Nanobody edits against a bacterial HEPN domain protein

The chemical problem at this site on a bacterial HEPN domain protein was that greasy and charged groups lay side by side. A binder had to cover aliphatic and aromatic side chains while satisfying the acids and bases around them. All structures and binding outcomes here were computed, and none was measured.

Target sequence: MSEQVEKWLLKAEHDLIVARNESKIEGAPTDVICFHCQQAVEKYLKAFLTHHQVDMRRTHNIAELLTLCIEKDRDFEELKKRRIYELTIYAVQVRYPDDFYIPSPEETTEALTMAEYTRAFVMRKLS

Starting nanobody, numbered sequentially along the chain: QVQLVESGGGLVQAGGSLRLSCTASGRGFVLLQMAWFRQAPGKEREFLATVRWFNGRTYYMDSVKGRFTISRDKGKNTVYLQMDSLKPEDTAVYYCTAIAVDGDVYDYWGQGTQVTVSS

This is the structural model for those sequences.
Amino acid sequence: MSEQVEKWLLKAEHDLIVARNESKIEGAPTDVICFHCQQAVEKYLKAFLTHHQVDMRRTHNIAELLTLCIEKDRDFEELKKRRIYELTIYAVQVRYPDDFYIPSPEETTEALTMAEYTRAFVMRKLS
Amino acid sequence: QVQLVESGGGLVQAGGSLRLSCTASGRGFVLLQMAWFRQAPGKEREFLATVRWFNGRTYYMDSVKGRFTISRDKGKNTVYLQMDSLKPEDTAVYYCTAIAVDGDVYDYWGQGTQVTVSS
Repeated sequence: MSEQVEKWLLKAEHDLIVARNESKIEGAPTDVICFHCQQAVEKYLKAFLTHHQVDMRRTHNIAELLTLCIEKDRDFEELKKRRIYELTIYAVQVRYPDDFYIPSPEETTEALTMAEYTRAFVMRKLS
Repeated sequence: QVQLVESGGGLVQAGGSLRLSCTASGRGFVLLQMAWFRQAPGKEREFLATVRWFNGRTYYMDSVKGRFTISRDKGKNTVYLQMDSLKPEDTAVYYCTAIAVDGDVYDYWGQGTQVTVSS
């Protein structure tokens, strides 16, 4: 496993640790939790692409990264079926009044589930 | 590139209803969220309602809550605004907007459709 792959994985693990820890706190900011879930997923996909020496310089979001992952390994269609690319909304500055759209507890749980699933999936592919 | 095309505007009497539609078209894009804005003559653009594309969750400004309903049809990439109990002050150009992934994340705007509510 290359040094660059290990760096991506470490950064992804840090994001997921933050998301998990904040999710245990009553009244925690769900938008921050979901943001870190999005960040973790993006970095896990980057770790996989880096491991396979795929050029990702023109990619800017989970959907593009996932497309490249699927081209390399069709099993990544499973992550598409789980709709992980939807996490991108949590990293986008909302152009509407920000304080009226805070992720619900259900949306937050779903984001955490997507991030945990993506972690497990990518770690299996890299093992 | 995503293109947004609104339809369903027109002239209606006060107390009446209209249903606006907006269809997103293009290649290789993923919708994340769609919304409706309006702009009356001489006024600033006003946010009205939004829908999260995948799960259908909605949010409304207090000024239209209970009278307007946003909905979407994922299969047609279309968002709707059902406007009930219309008032002359609802007269405006109504704009559809979308946040979508098309290589990067972009904010798209339609051309607008005129709604005129007569007394």

The starting design was the first baseline, meaning the best design so far, and each mutant was built on and compared with the baseline of the moment.

According to the structural model, asparagine in place of the binder's CDR2 Arg52 decreased binding. Arginine had lain against target Ile89 and Tyr101, hydrogen-bonded to Tyr90 and Tyr101, and formed a salt bridge with target Glu107. The mutant could not be placed reliably, but a short, neutral amide plausibly lacked the reach needed in this setting.

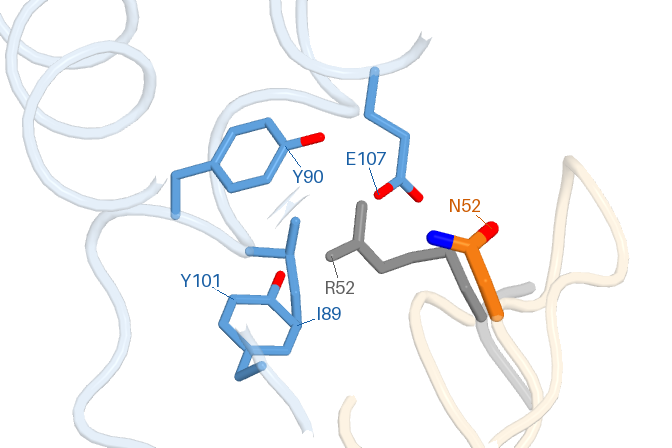
Asparagine in place of Arg52 near target Ile89, Tyr90, Tyr101 and Glu107, with the old side chain gray, the new one orange and target residues blue. Throughout, dashed lines are the polar contacts of just the one model drawn; some don't hold up in repeat predictions, and the text doesn't count them.

Once isoleucine replaced both Phe54 and Arg57 in CDR2 and asparagine replaced Asp107 in CDR3, the predicted interaction weakened. Phe54 had rested on target Arg83 and Glu86, while Arg57 and Asp107 had paired with target Glu107 and Arg95, respectively. Losing those charge pairs may have hurt, but no dependable pose emerged and no single edit could be blamed.

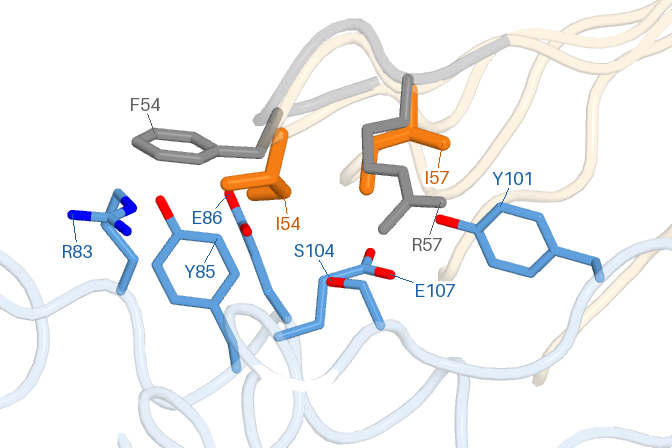
Isoleucine in place of Phe54 and Arg57, laid onto the earlier pose, near target Arg83, Glu86, Tyr101 and Glu107.

The mutant with glutamate in place of the binder's Asp107 showed better predicted binding. The longer acid still touched target Arg95 but no longer formed the salt bridge, and binder Ile99 lost contact with target Ile89. These contacts did not explain the gain. Glutamate was carried forward.

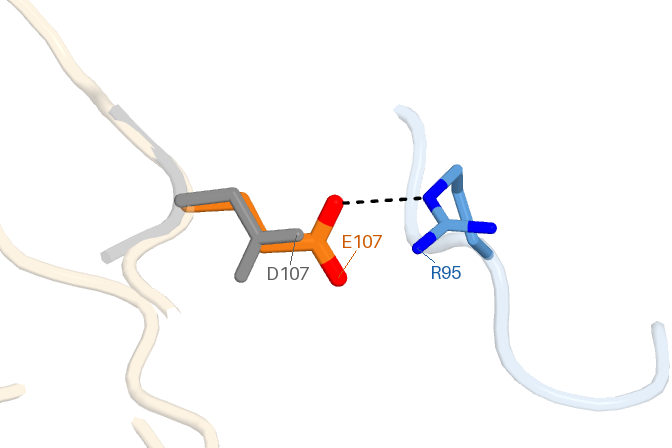
Glutamate in place of Asp107 beside target Arg95.

With glutamate in place of Asp104 in CDR3, the mutant underperformed the baseline in the calculation. Aspartate had sat against target His60. The charge was unchanged, so the extra length may have fitted poorly, though the mutant's placement was too uncertain to tell.

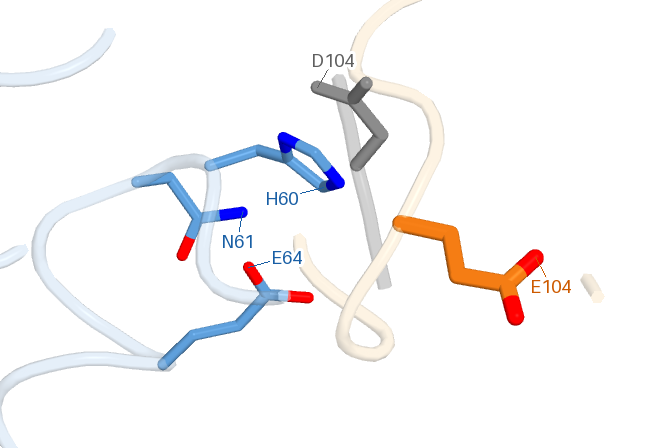
Glutamate in place of Asp104 near target His60, Asn61 and Glu64.

Asparagine in place of Arg52, now alongside the binder's Glu107, was a probable large impairment. In this baseline arginine only packed against target Ile89 and Tyr101, so a lost salt bridge could not be the whole explanation. Removing its bulk may have mattered, but again there was no trustworthy pose.

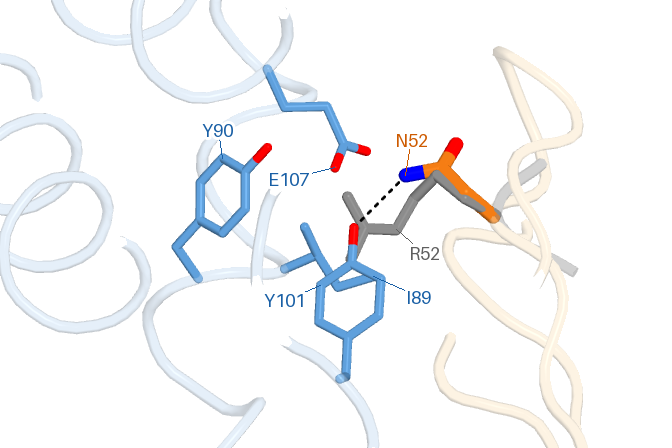
Asparagine in place of Arg52 near target Ile89, Tyr90, Tyr101 and Glu107.

Relative to the baseline, isoleucine in place of Asn55 in CDR2 seemed to disfavor complex formation in the model. Asparagine had hydrogen-bonded to target Glu107, which a hydrocarbon side chain cannot do. That was a likely cause, although the mutant's pose was unresolved.

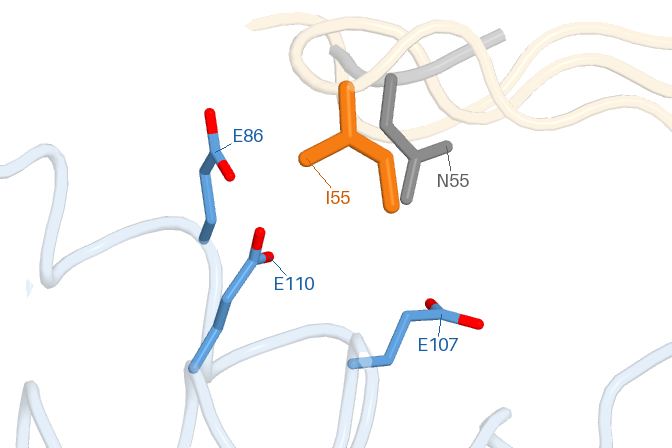
Isoleucine in place of Asn55 near target Glu86, Glu107 and Glu110.

According to the model, leucine in place of Gln33, asparagine in place of Arg52 and tryptophan in place of Ile99 together greatly increased binding. The pose shifted. In CDR1, Gln33 had touched target Tyr96, whereas leucine lay against Ile89, Phe100 and Tyr101. In CDR3, Ile99 had only grazed target Val92 and Tyr96, whereas tryptophan covered Val92, Arg95, Tyr96 and Phe100 and hydrogen-bonded to Tyr96. Asn52 hydrogen-bonded to target Tyr101 and Glu107.

Fuller coverage of the hydrophobic patch probably helped, and the shift may have let the short amide reach its partners. No edit could be credited individually, but Asn52, unfavorable alone, evidently depended on its company. All three were kept.

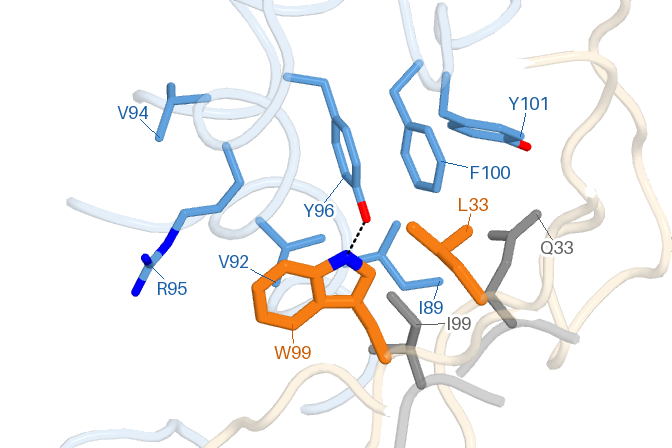
Tryptophan in place of Ile99 and leucine in place of Gln33 among target Ile89, Val92, Tyr96, Phe100 and Tyr101.

Once isoleucine was introduced in place of Asn55 on this new baseline, the computed interaction weakened. Isoleucine touched target Glu107 but gave up asparagine's hydrogen bond. The same result on both backgrounds suggested that this carboxylate preferred a donor to a greasy neighbor.

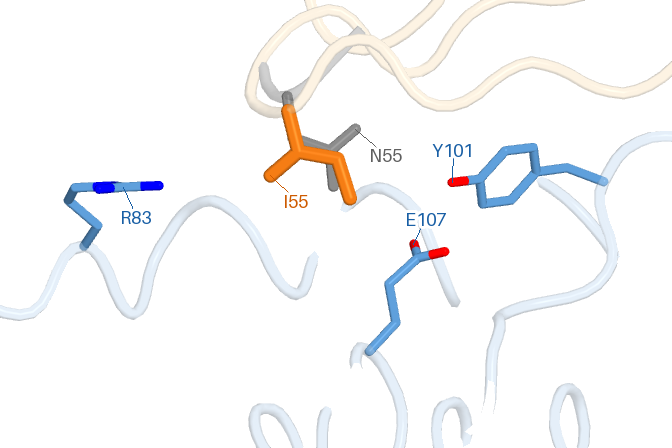
Isoleucine in place of Asn55 near target Arg83, Tyr101 and Glu107.

The mutant with threonine in place of Val30 in CDR1 and serine in place of Tyr106 in CDR3 showed better predicted binding. Neither position touched the target consistently, before or after. Binder Leu33 gained target Val92, while binder Leu33, Ala35 and Thr50 lost their packing on Phe100. The effect was presumably indirect, and the contacts left it unexplained. Both edits were retained.

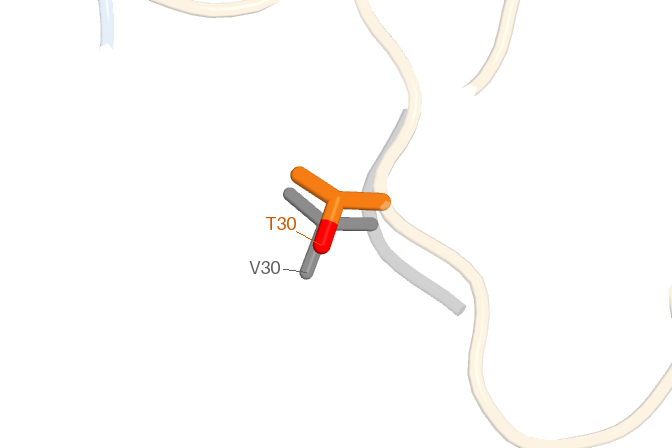
Threonine in place of Val30, with no target residue close enough to draw.

With histidine in place of Gly103 in CDR3, the mutant outperformed the baseline in the calculation. Glycine had offered only a backbone hydrogen bond to target Asn61. Histidine kept it, packed against target His60, and hydrogen-bonded to His60, Glu64 and the Arg58 backbone. Binder Asp104 also gained a hydrogen bond to His60. An imidazole can both donate and accept, which probably suited this polar corner. Histidine joined the baseline.

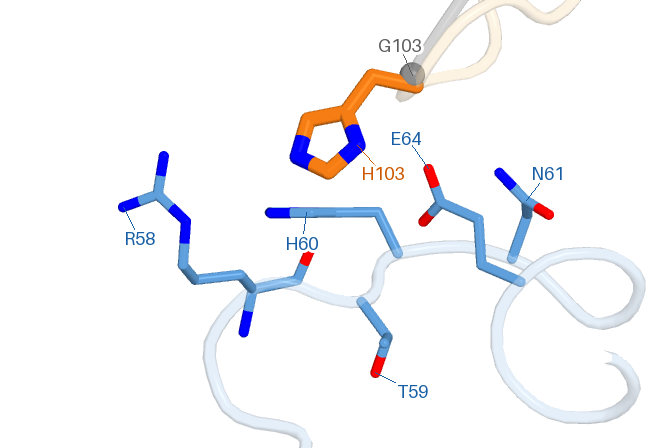
Histidine in place of Gly103 among target Arg58, His60, Asn61 and Glu64.

Lysine in place of the binder's Phe54 was a probable large impairment. The ring had rested on target Glu86 and Ile89. Lysine made a salt bridge with Glu86 but brought its positive charge close to target Arg83. Repulsion and lost hydrophobic cover likely outweighed the new ion pair.

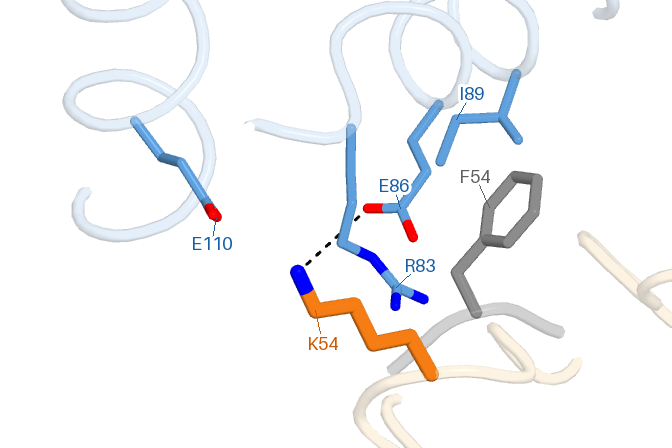
Lysine in place of Phe54 near target Arg83, Glu86 and Ile89.

Relative to the baseline, phenylalanine in place of the binder's Glu107 seemed to strongly disfavor the modelled complex. Glutamate had by now settled against target Tyr96 and hydrogen-bonded to it. Phenylalanine merely brushed target Asp99, and binder Trp99 traded its hydrogen bond to Tyr96 for one to Asp99. Polar support for that tyrosine apparently mattered more than another ring.

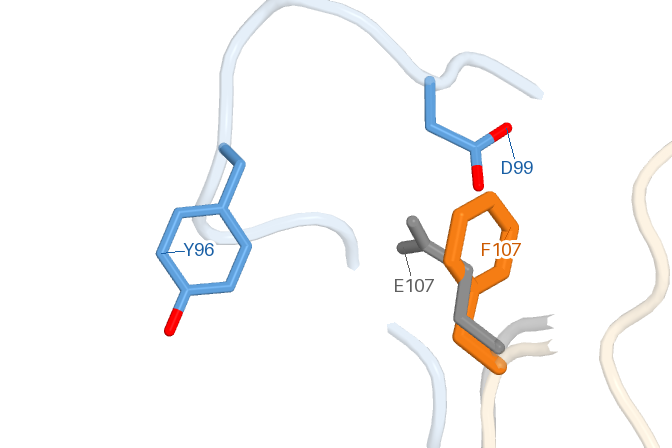
Phenylalanine in place of binder Glu107 near target Tyr96 and Asp99.

According to the model, glutamine in place of the binder's His103 sharply decreased binding. Histidine's bonds to target Arg58, His60, Asn61 and Glu64 gave way to glancing contacts, and binder Asp104 lost its hydrogen bond to His60. Polarity alone seemed insufficient, perhaps because a flexible amide could not reproduce the ring's geometry.

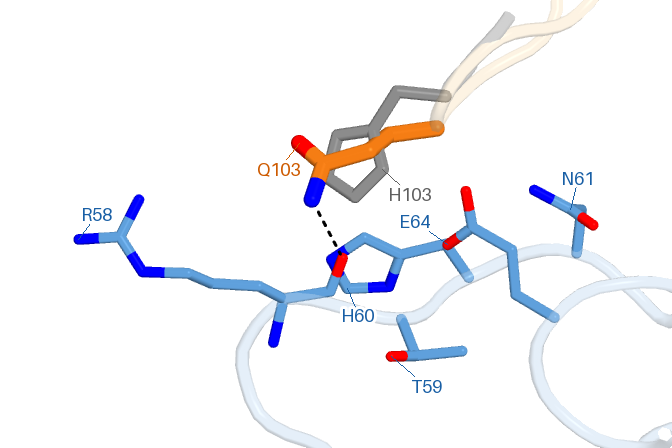
Glutamine in place of His103 among target Arg58, His60, Asn61 and Glu64.

Once phenylalanine was introduced in place of Leu32 in CDR1, the predicted interaction weakened greatly. The ring kept leucine's contacts with target Thr88 and Ile89 and added Val92. However, binder Leu33 and Arg57 lost their packing and hydrogen bond, respectively, with target Tyr101, and binder Phe54 left Ile89. The extra bulk probably displaced its neighbors.

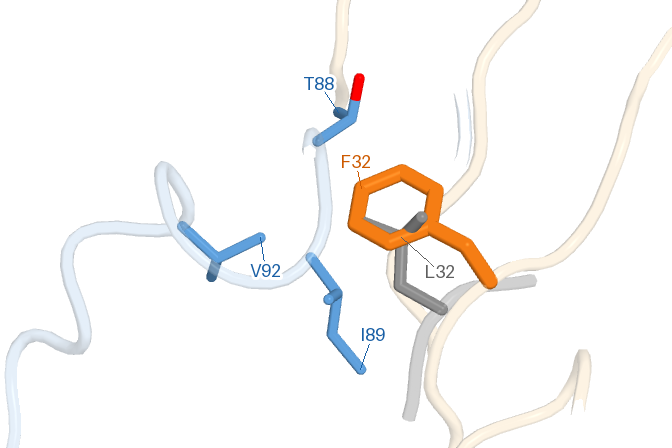
Phenylalanine in place of Leu32 against target Thr88, Ile89 and Val92.

The mutant with glutamate in place of Asp102 and glutamine in place of Val105, both in CDR3, showed much poorer predicted binding. Aspartate had skimmed target Asn61 and Glu64, while glutamate made no lasting contact. Valine had lightly touched target Thr88, Val92 and Arg95, and glutamine only Val92. Binder Trp99 lost its hydrogen bond to target Tyr96, and binder Phe54 its contact with Ile89. The loop may have been disturbed, but the edits could not be separated.

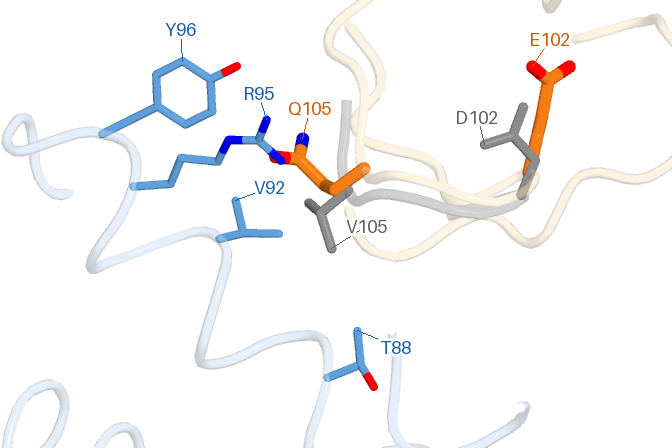
Glutamine in place of Val105 and glutamate in place of Asp102, with target Thr88, Val92, Arg95 and Tyr96.

The best design overall carried Thr30, Leu33, Asn52, Trp99, His103, Ser106 and Glu107. It was predicted to bind far better than the start, with a confidently modelled interface.

Final sequence: QVQLVESGGGLVQAGGSLRLSCTASGRGFTLLLMAWFRQAPGKEREFLATVNWFNGRTYYMDSVKGRFTISRDKGKNTVYLQMDSLKPEDTAVYYCTAWAVDHDVSEYWGQGTQVTVSS

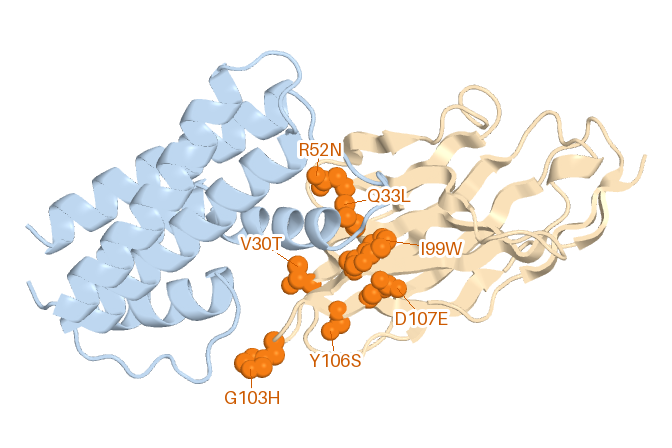
The whole final complex, with the target pale blue, the binder pale orange and side chains that differ from the start as orange spheres.

The predictions favored well-fitted hydrophobic cover over target Ile89, Val92, Phe100 and Tyr101, supplied by binder Leu32, Leu33, Phe47, Phe54, Tyr59 and Trp99. Around it they favored specific polar partners: binder Asn52, Asn55 and Arg57 for target Glu107, binder Trp99 and Glu107 for target Tyr96, and binder His103 and the short acid Asp104 for the His60 loop. Asn52 was favored only together with Leu33 and Trp99. On the binder, the predictions argued against a bulky ring at 32, a positive charge at 54, hydrocarbon side chains at 55 or 107, glutamine at 103, a longer acid at 104, and Glu102 combined with Gln105.